# A nanobody at the surface of a staphylococcal DUF3168 protein

The target, a DUF3168 domain-containing protein from Staphylococcus pseudintermedius: MLSPQLQIYNYVFKKLQGYGASVIGVKDIKRTIPYPFYMVQRSQNTKSHETLDMYSGNISLMIHLYSLADDELKHDKYLRIADKIVSSPFNLDGYQVVTLSVDFKTLIDNTTNACLLHSVLTVEFKVY

The starting binder, a 118-residue nanobody: EVQLVESGGGLVQPGGSLRLSCTASGMIFNILMMGWYRQAPGNQRELAATIFSNGIINYADSVKGRFTISRDKNTVYLQMNSLKPEDTAVYYCHLIRSVSIYYVGLYWGQGTQVTVSS

Co-folded model of the target and the binder:
Amino acid sequence: MLSPQLQIYNYVFKKLQGYGASVIGVKDIKRTIPYPFYMVQRSQNTKSHETLDMYSGNISLMIHLYSLADDELKHDKYLRIADKIVSSPFNLDGYQVVTLSVDFKTLIDNTTNACLLHSVLTVEFKVY
Amino acid sequence: EVQLVESGGGLVQPGGSLRLSCTASGMIFNILMMGWYRQAPGNQRELAATIFSNGIINYADSVKGRFTISRDKNTVYLQMNSLKPEDTAVYYCHLIRSVSIYYVGLYWGQGTQVTVSS
């Protein structure tokens, strides 16, 4: 049985892949991909909490979205898709999960040869 | 050809410190992100720390307050303090750069072993 952290990561990664933007994860080795793209970062340790046959913990996930700055409507579409995916109910094997919060921020990145919109979704889940 | 060369790994006792460095070969421009991921035996590769071109820094919760990421040009550093046995892993350097206005390139280092045990 996979950890809830890995189950959440795998679920979100797979769901994001269904909408036409590339998705970068820890599995991608030495490749070139087009804009727009997501990058999913798993950064959370789940706290195991044993009380009366019950386990609980919090899990954090970050989703980055990069688009060319002149593709603002497309960027917004993909940001809403990510929000819908993480905000909708889904099932884990051996656990219950509830989304506690989704925090968004968007910055313009002019530091490279491309002018980009860079959004970060910080998602907190509660796992039982 | 972009190559990432990691150094600074090794064996250390619990509570000790290590400093990892990773240099991208040549004059690499248009870096969007550099960072460190780690993989313990039997686990998937997971985030340790990343630093983005716009100044955003992300840490895994398990390393916050103990690890510090920094970047100087094409070299990224990870200062690892208060090391624990659970930090034992191969640490991989990762780089994302803008190749053109249409594409990014993804690059991984070969990894450097960090072992925390008495």

The site consists mostly of strands and loops. The binder's CDR2 lies over target Met39, Gln41, Met62, His64, Tyr66 and His118, while CDR3 runs along target residues 31 to 35. CDR1 meets the loop around target Thr112, and the framework reaches target Val26 and Gln41. Both chains are numbered sequentially, without antibody numbering conventions.

All structures and binding outcomes here are in silico predictions, not measurements. Each mutant carries one substitution and is compared with the template, the best design up to that point.

## CDR3 and the CDR2 face

The modelled interface after p.Ile101Ala is plausibly as stable as before. Binder Ile101, in CDR3, rests against target Ala114, whereas alanine only grazes target Tyr35 and Leu68. The lost packing appears to contribute little, and the template stays.

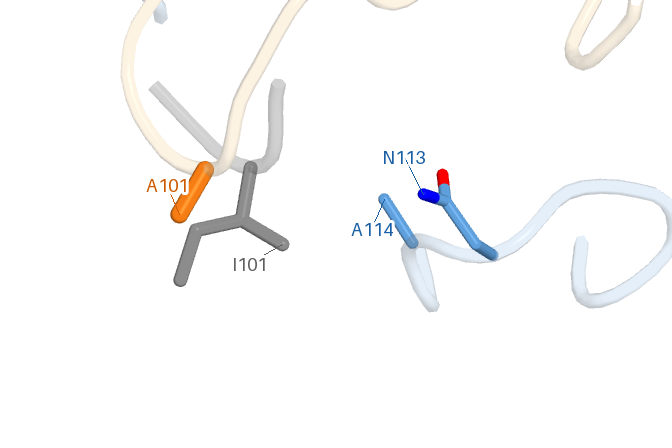
Binder p.Ile101Ala near target Asn113 and Ala114, with the old side chain gray, the new one orange and target residues blue. Only one of the repeated predictions is pictured each time, with dashes for its possible hydrogen bonds; the text counts only contacts that most of the models share.

With p.Phe52Ile, the predicted interaction suffers badly. The binder's Phe52 ring, in CDR2, contacts target Met39, His64, Tyr66 and His118, but isoleucine keeps only His64. Binder Tyr37 and Asn54 also lose hydrogen bonds to the target. A branched aliphatic group probably cannot cover this patch as a broad, flat ring does, so phenylalanine stays.

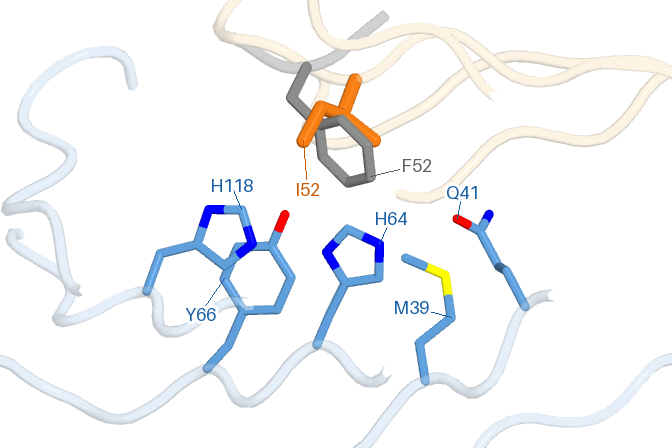
Binder p.Phe52Ile among target Met39, His64, Tyr66 and His118.

With p.Leu106Gln in place, the binder is predicted to hold the target about as well. Leu106, in CDR3, packs against target Ile24 and Arg31. Glutamine trades that for hydrogen bonds to the backbone of target Asp28 and Lys30, while the main-chain bond to Arg31 survives. The exchange seems even and is not adopted.

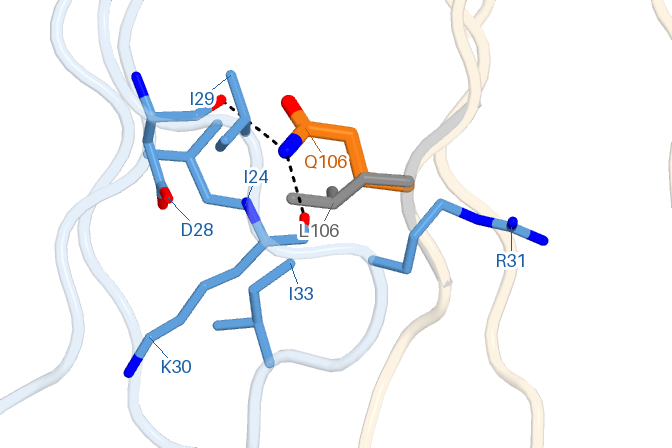
Binder p.Leu106Gln near target Ile24, Asp28, Lys30 and Arg31.

In the p.Tyr103His mutant, predicted binding is about as strong as in the template. Either ring at this CDR3 position lies against target Thr32, Ile33 and Pro34, so the smaller one apparently supplies enough surface. The template is unchanged.

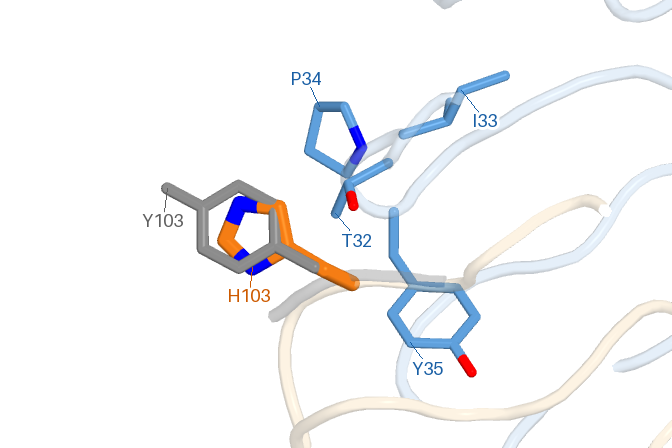
Binder p.Tyr103His beside target Thr32, Ile33 and Pro34.

The p.Asn54Asp mutant is predicted to bind more strongly than the template. Binder Asn54, in CDR2, touches target Asp109 and hydrogen-bonds to target His118. Aspartate keeps both and adds packing on target Leu107. A carboxylate may be a better partner for the histidine, although it also sits near the like charge of Asp109, so the contacts explain the gain only partly. This mutant becomes the template.

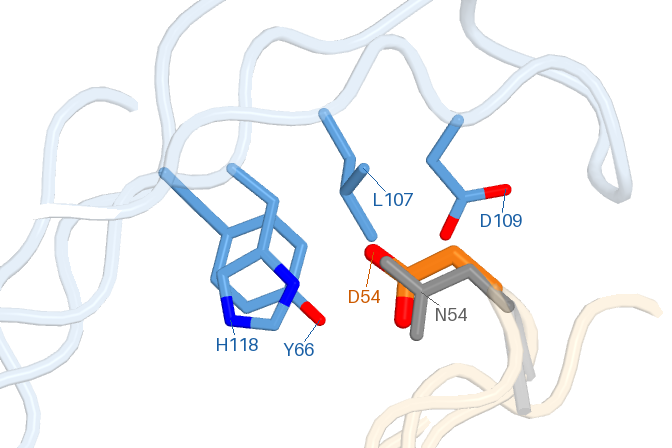
Binder p.Asn54Asp near target Leu107, Asp109 and His118.

The modelled interface after p.Asn58Val is plausibly more stable. Binder Asn58, also in CDR2, hydrogen-bonds to target Gln41 and His64 and touches Met62. Valine gives up those bonds and packs against Gln41 and Met62, while binder Glu46 gains a salt bridge to target Arg42. Burying a polar group costs it its bonds to water, so a compact nonpolar one may suit this spot better. The template now carries Asp54 and Val58.

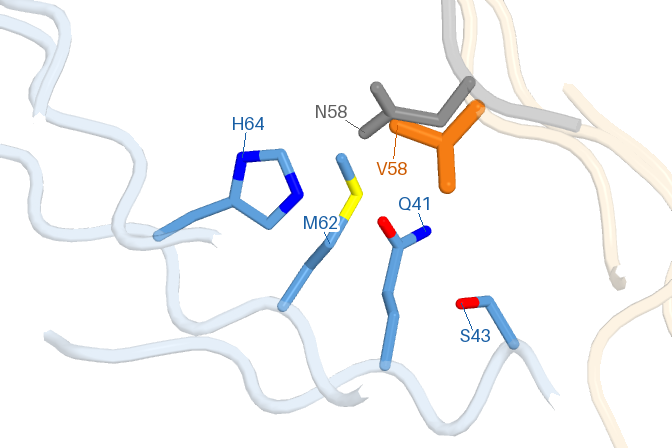
Binder p.Asn58Val near target Gln41, Met62 and His64.

## The flanking loops and the aromatic patch

On this template, p.Leu106Gln leaves the predicted interaction essentially unaffected. Binder Leu106 now lies against target Ile24 and Ile33, and glutamine replaces that packing with a hydrogen bond to the target Asp28 backbone. The main-chain bond to target Arg31 again persists and may matter more than the side chain. Leucine stays.

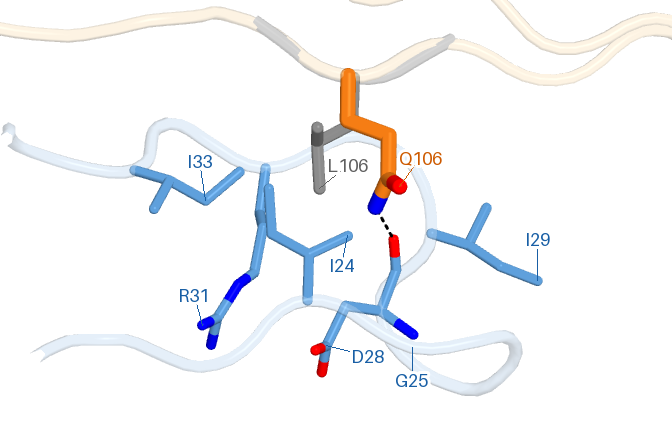
Binder p.Leu106Gln near target Ile24, Asp28, Arg31 and Ile33.

With p.Leu32Phe, the binder is expected to bind the target less well. Leu32, in CDR1, sits against target Tyr66 and Leu116. Phenylalanine keeps these and also reaches target Phe37 and Thr112, so the contacts alone do not explain the loss. The rigid ring may crowd a space that leucine fits comfortably, and it is not kept.

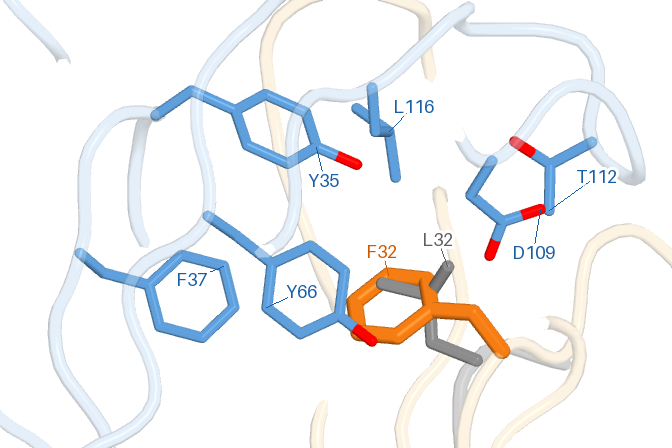
Binder p.Leu32Phe among target Phe37, Tyr66, Thr112 and Leu116.

In the p.Gly105Glu mutant, the modelled association is about as strong as the template's. Binder Gly105, in CDR3, only brushes target Arg31. Glutamate brushes Arg31 and Thr32 but forms no salt bridge, a reminder that opposite charges can be neighbors without pairing. Glycine stays.

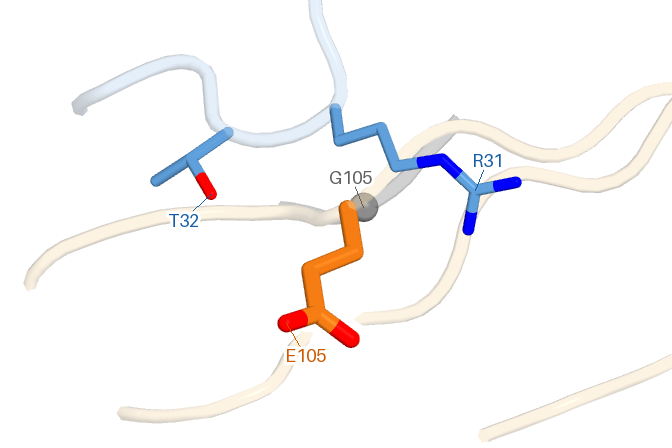
Binder p.Gly105Glu beside target Arg31 and Thr32.

The p.Phe52Pro mutant is expected to bind far more weakly than the template. Binder Phe52 here spans target Met39, His64 and His118, while proline reaches only His118. Binder Met33 picks up contacts with the vacated patch, evidently without making up the loss. Proline may also strain the loop, but the shortcoming it shares with isoleucine is the missing aromatic ring. Phenylalanine is retained.

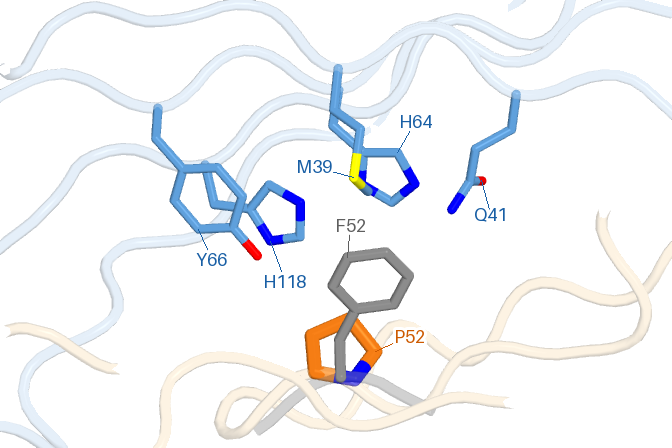
Binder p.Phe52Pro among target Met39, His64 and His118.

The computed interface after p.Tyr107Glu is plausibly about as stable as before. Binder Tyr107, at the end of CDR3, has no persistent contact with the target, and glutamate merely skims target Lys30. The position seems too peripheral to matter much, and the template stands.

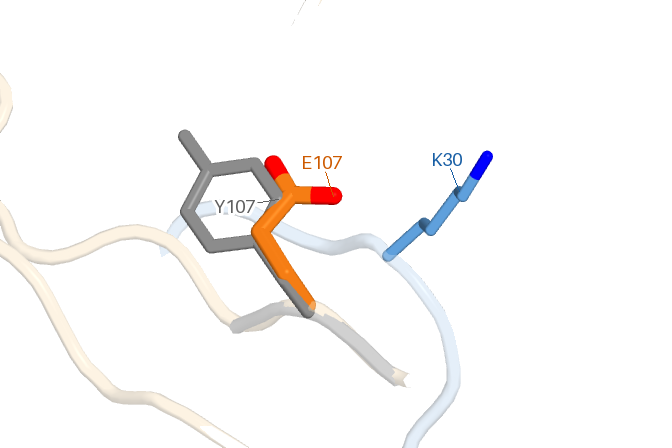
Binder p.Tyr107Glu near target Lys30.

With p.Tyr103Arg, the predicted interaction is largely unaffected. Binder Tyr103 touches target Thr32 in this template. Arginine hydrogen-bonds to that residue's side chain and backbone and extends over target Ile33 and Pro34, but binder Ser98, Ile101 and Leu106 each give up a contact. As with histidine, the position appears tolerant, and the substitution is not adopted.

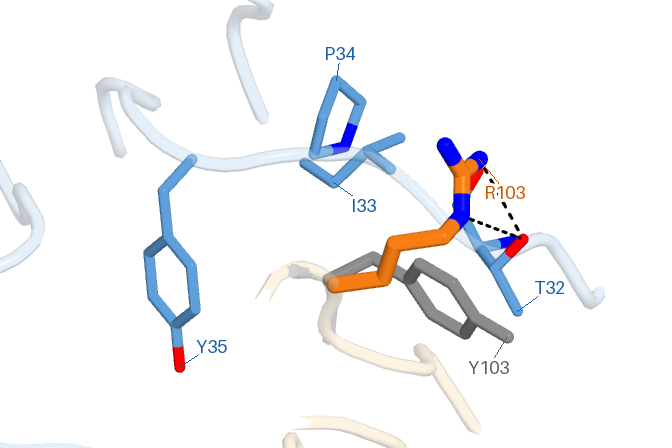
Binder p.Tyr103Arg beside target Thr32, Ile33 and Pro34.

## Around the strand surface and the Asn113 loop

With p.Asp54Arg, the binder is predicted to hold the target less tightly. Arginine loses the aspartate's hydrogen bond to target His118 and its packing on target Leu107, bonding instead to the backbone of target Ile108. It touches target Asp109 without forming a salt bridge, and binder Ser53 loses its bond to target Thr111. Across the residues tried here, a short side chain that engages His118 seems to count for more than a charge opposite to Asp109. Aspartate stays.

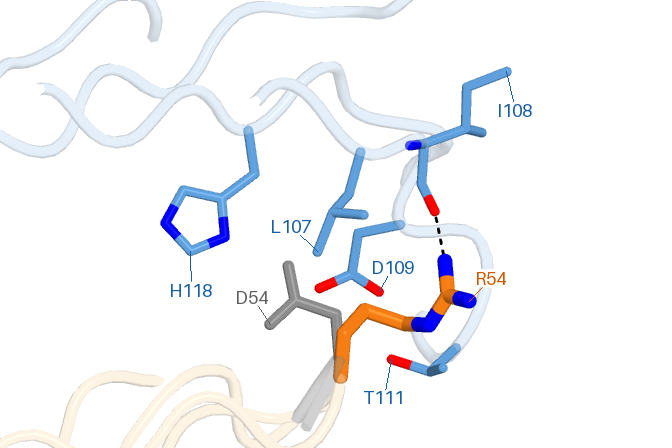
Binder p.Asp54Arg near target Leu107, Ile108, Asp109 and His118.

In the p.Ile96Glu mutant, predicted binding is much weaker than in the template. Binder Ile96, at the base of CDR3, lightly touches target Ile24 and Met39, and glutamate is similarly loose against these and target Phe37. Such slight contacts do not account for so large a drop. The likely cost is an unpaired charge in nonpolar surroundings, and binder Leu32 and Val58 also lose some packing. Isoleucine is retained.

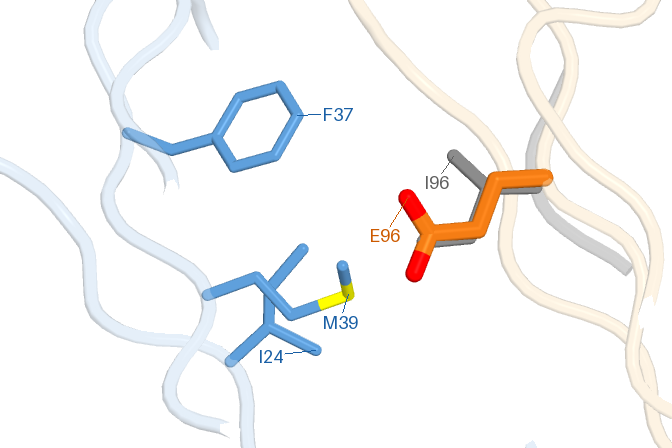
Binder p.Ile96Glu near target Ile24, Phe37 and Met39.

The p.Val58Leu mutant is predicted to bind more weakly than the template. Leucine keeps valine's contact with target Met62 but loses target Gln41, and binder Asp61 no longer packs on target Ser43. Since valine fares better than both asparagine and leucine, its short, beta-branched shape probably matters along with its nonpolar character. Valine stays.

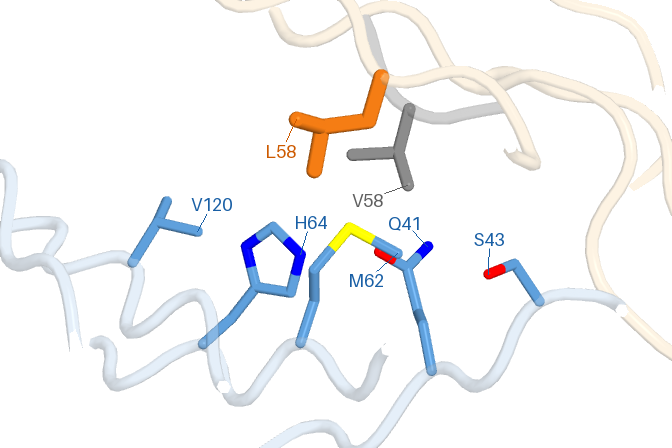
Binder p.Val58Leu near target Gln41, Ser43 and Met62.

The modelled interface after p.Leu106Ile is plausibly as stable as before. Both isomers pack against target Ile24 and Ile33 and keep the main-chain bond to target Arg31. This fits the tolerance seen with glutamine, and the template is unchanged.

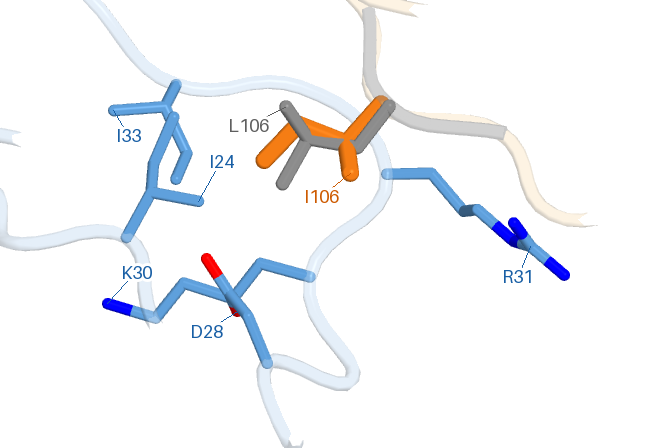
Binder p.Leu106Ile near target Ile24, Arg31 and Ile33.

With p.Ser98Arg, the predicted interaction suffers. Binder Ser98, in CDR3, hydrogen-bonds to target Tyr35 and Asn113. Arginine abandons Tyr35, bonds to the backbone of target Thr112 and Asn113, and lies against Asn113 and Ala114, while binder Ile101 loses its contact with Ala114. A small hydroxyl that links Tyr35 to this loop seems a better fit than a long, charged chain. Serine stays.

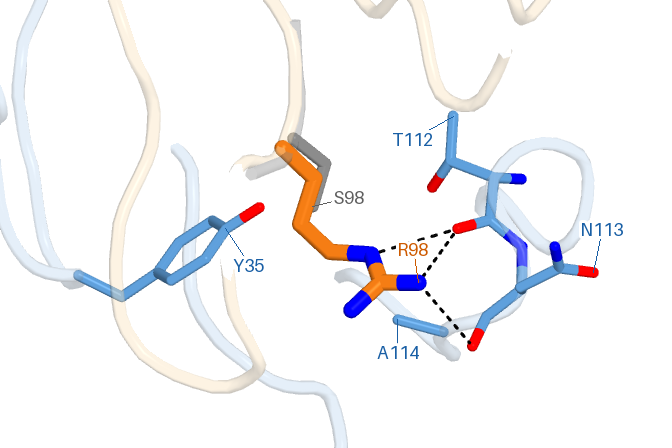
Binder p.Ser98Arg near target Tyr35, Thr112, Asn113 and Ala114.

## The interface as a whole

The best design carries p.Asn54Asp and p.Asn58Val, and together they give far better predicted binding than the starting nanobody.

Its sequence: EVQLVESGGGLVQPGGSLRLSCTASGMIFNILMMGWYRQAPGNQRELAATIFSDGIIVYADSVKGRFTISRDKNTVYLQMNSLKPEDTAVYYCHLIRSVSIYYVGLYWGQGTQVTVSS

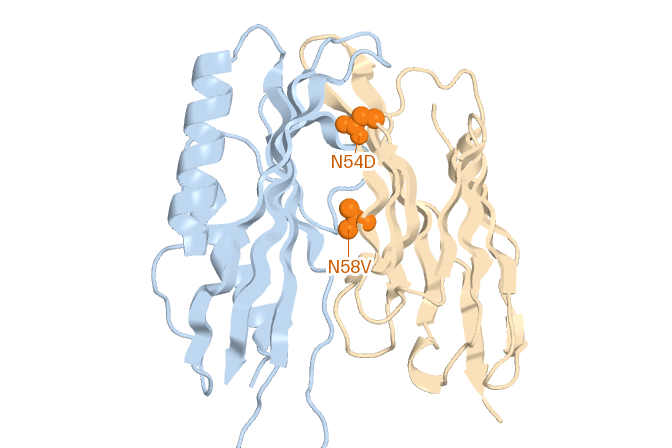
The whole final complex, with the target pale blue, the binder pale orange and the side chains that differ from the start as orange spheres.

The predictions favor a closely fitted CDR2. Binder position 52 calls for an aromatic ring over target Met39, His64 and His118. Position 54 does best with a short hydrogen-bond acceptor for target His118, aspartate being the best tried. Position 58 prefers compact, nonpolar valine against target Gln41 and Met62. Outside CDR2, the predictions favor keeping leucine at 32, nonpolar isoleucine at 96 and small, polar serine at 98.

CDR3 pairs with target Arg31, Ile33 and Tyr35 through its main chain, which may be why the substitutions tried at binder positions 101, 103, 105, 106 and 107 make little predicted difference. The changes to avoid are loss of the ring at 52, a negative charge at 96, and extra bulk at 32, 54, 58 or 98, even where a larger side chain makes new contacts.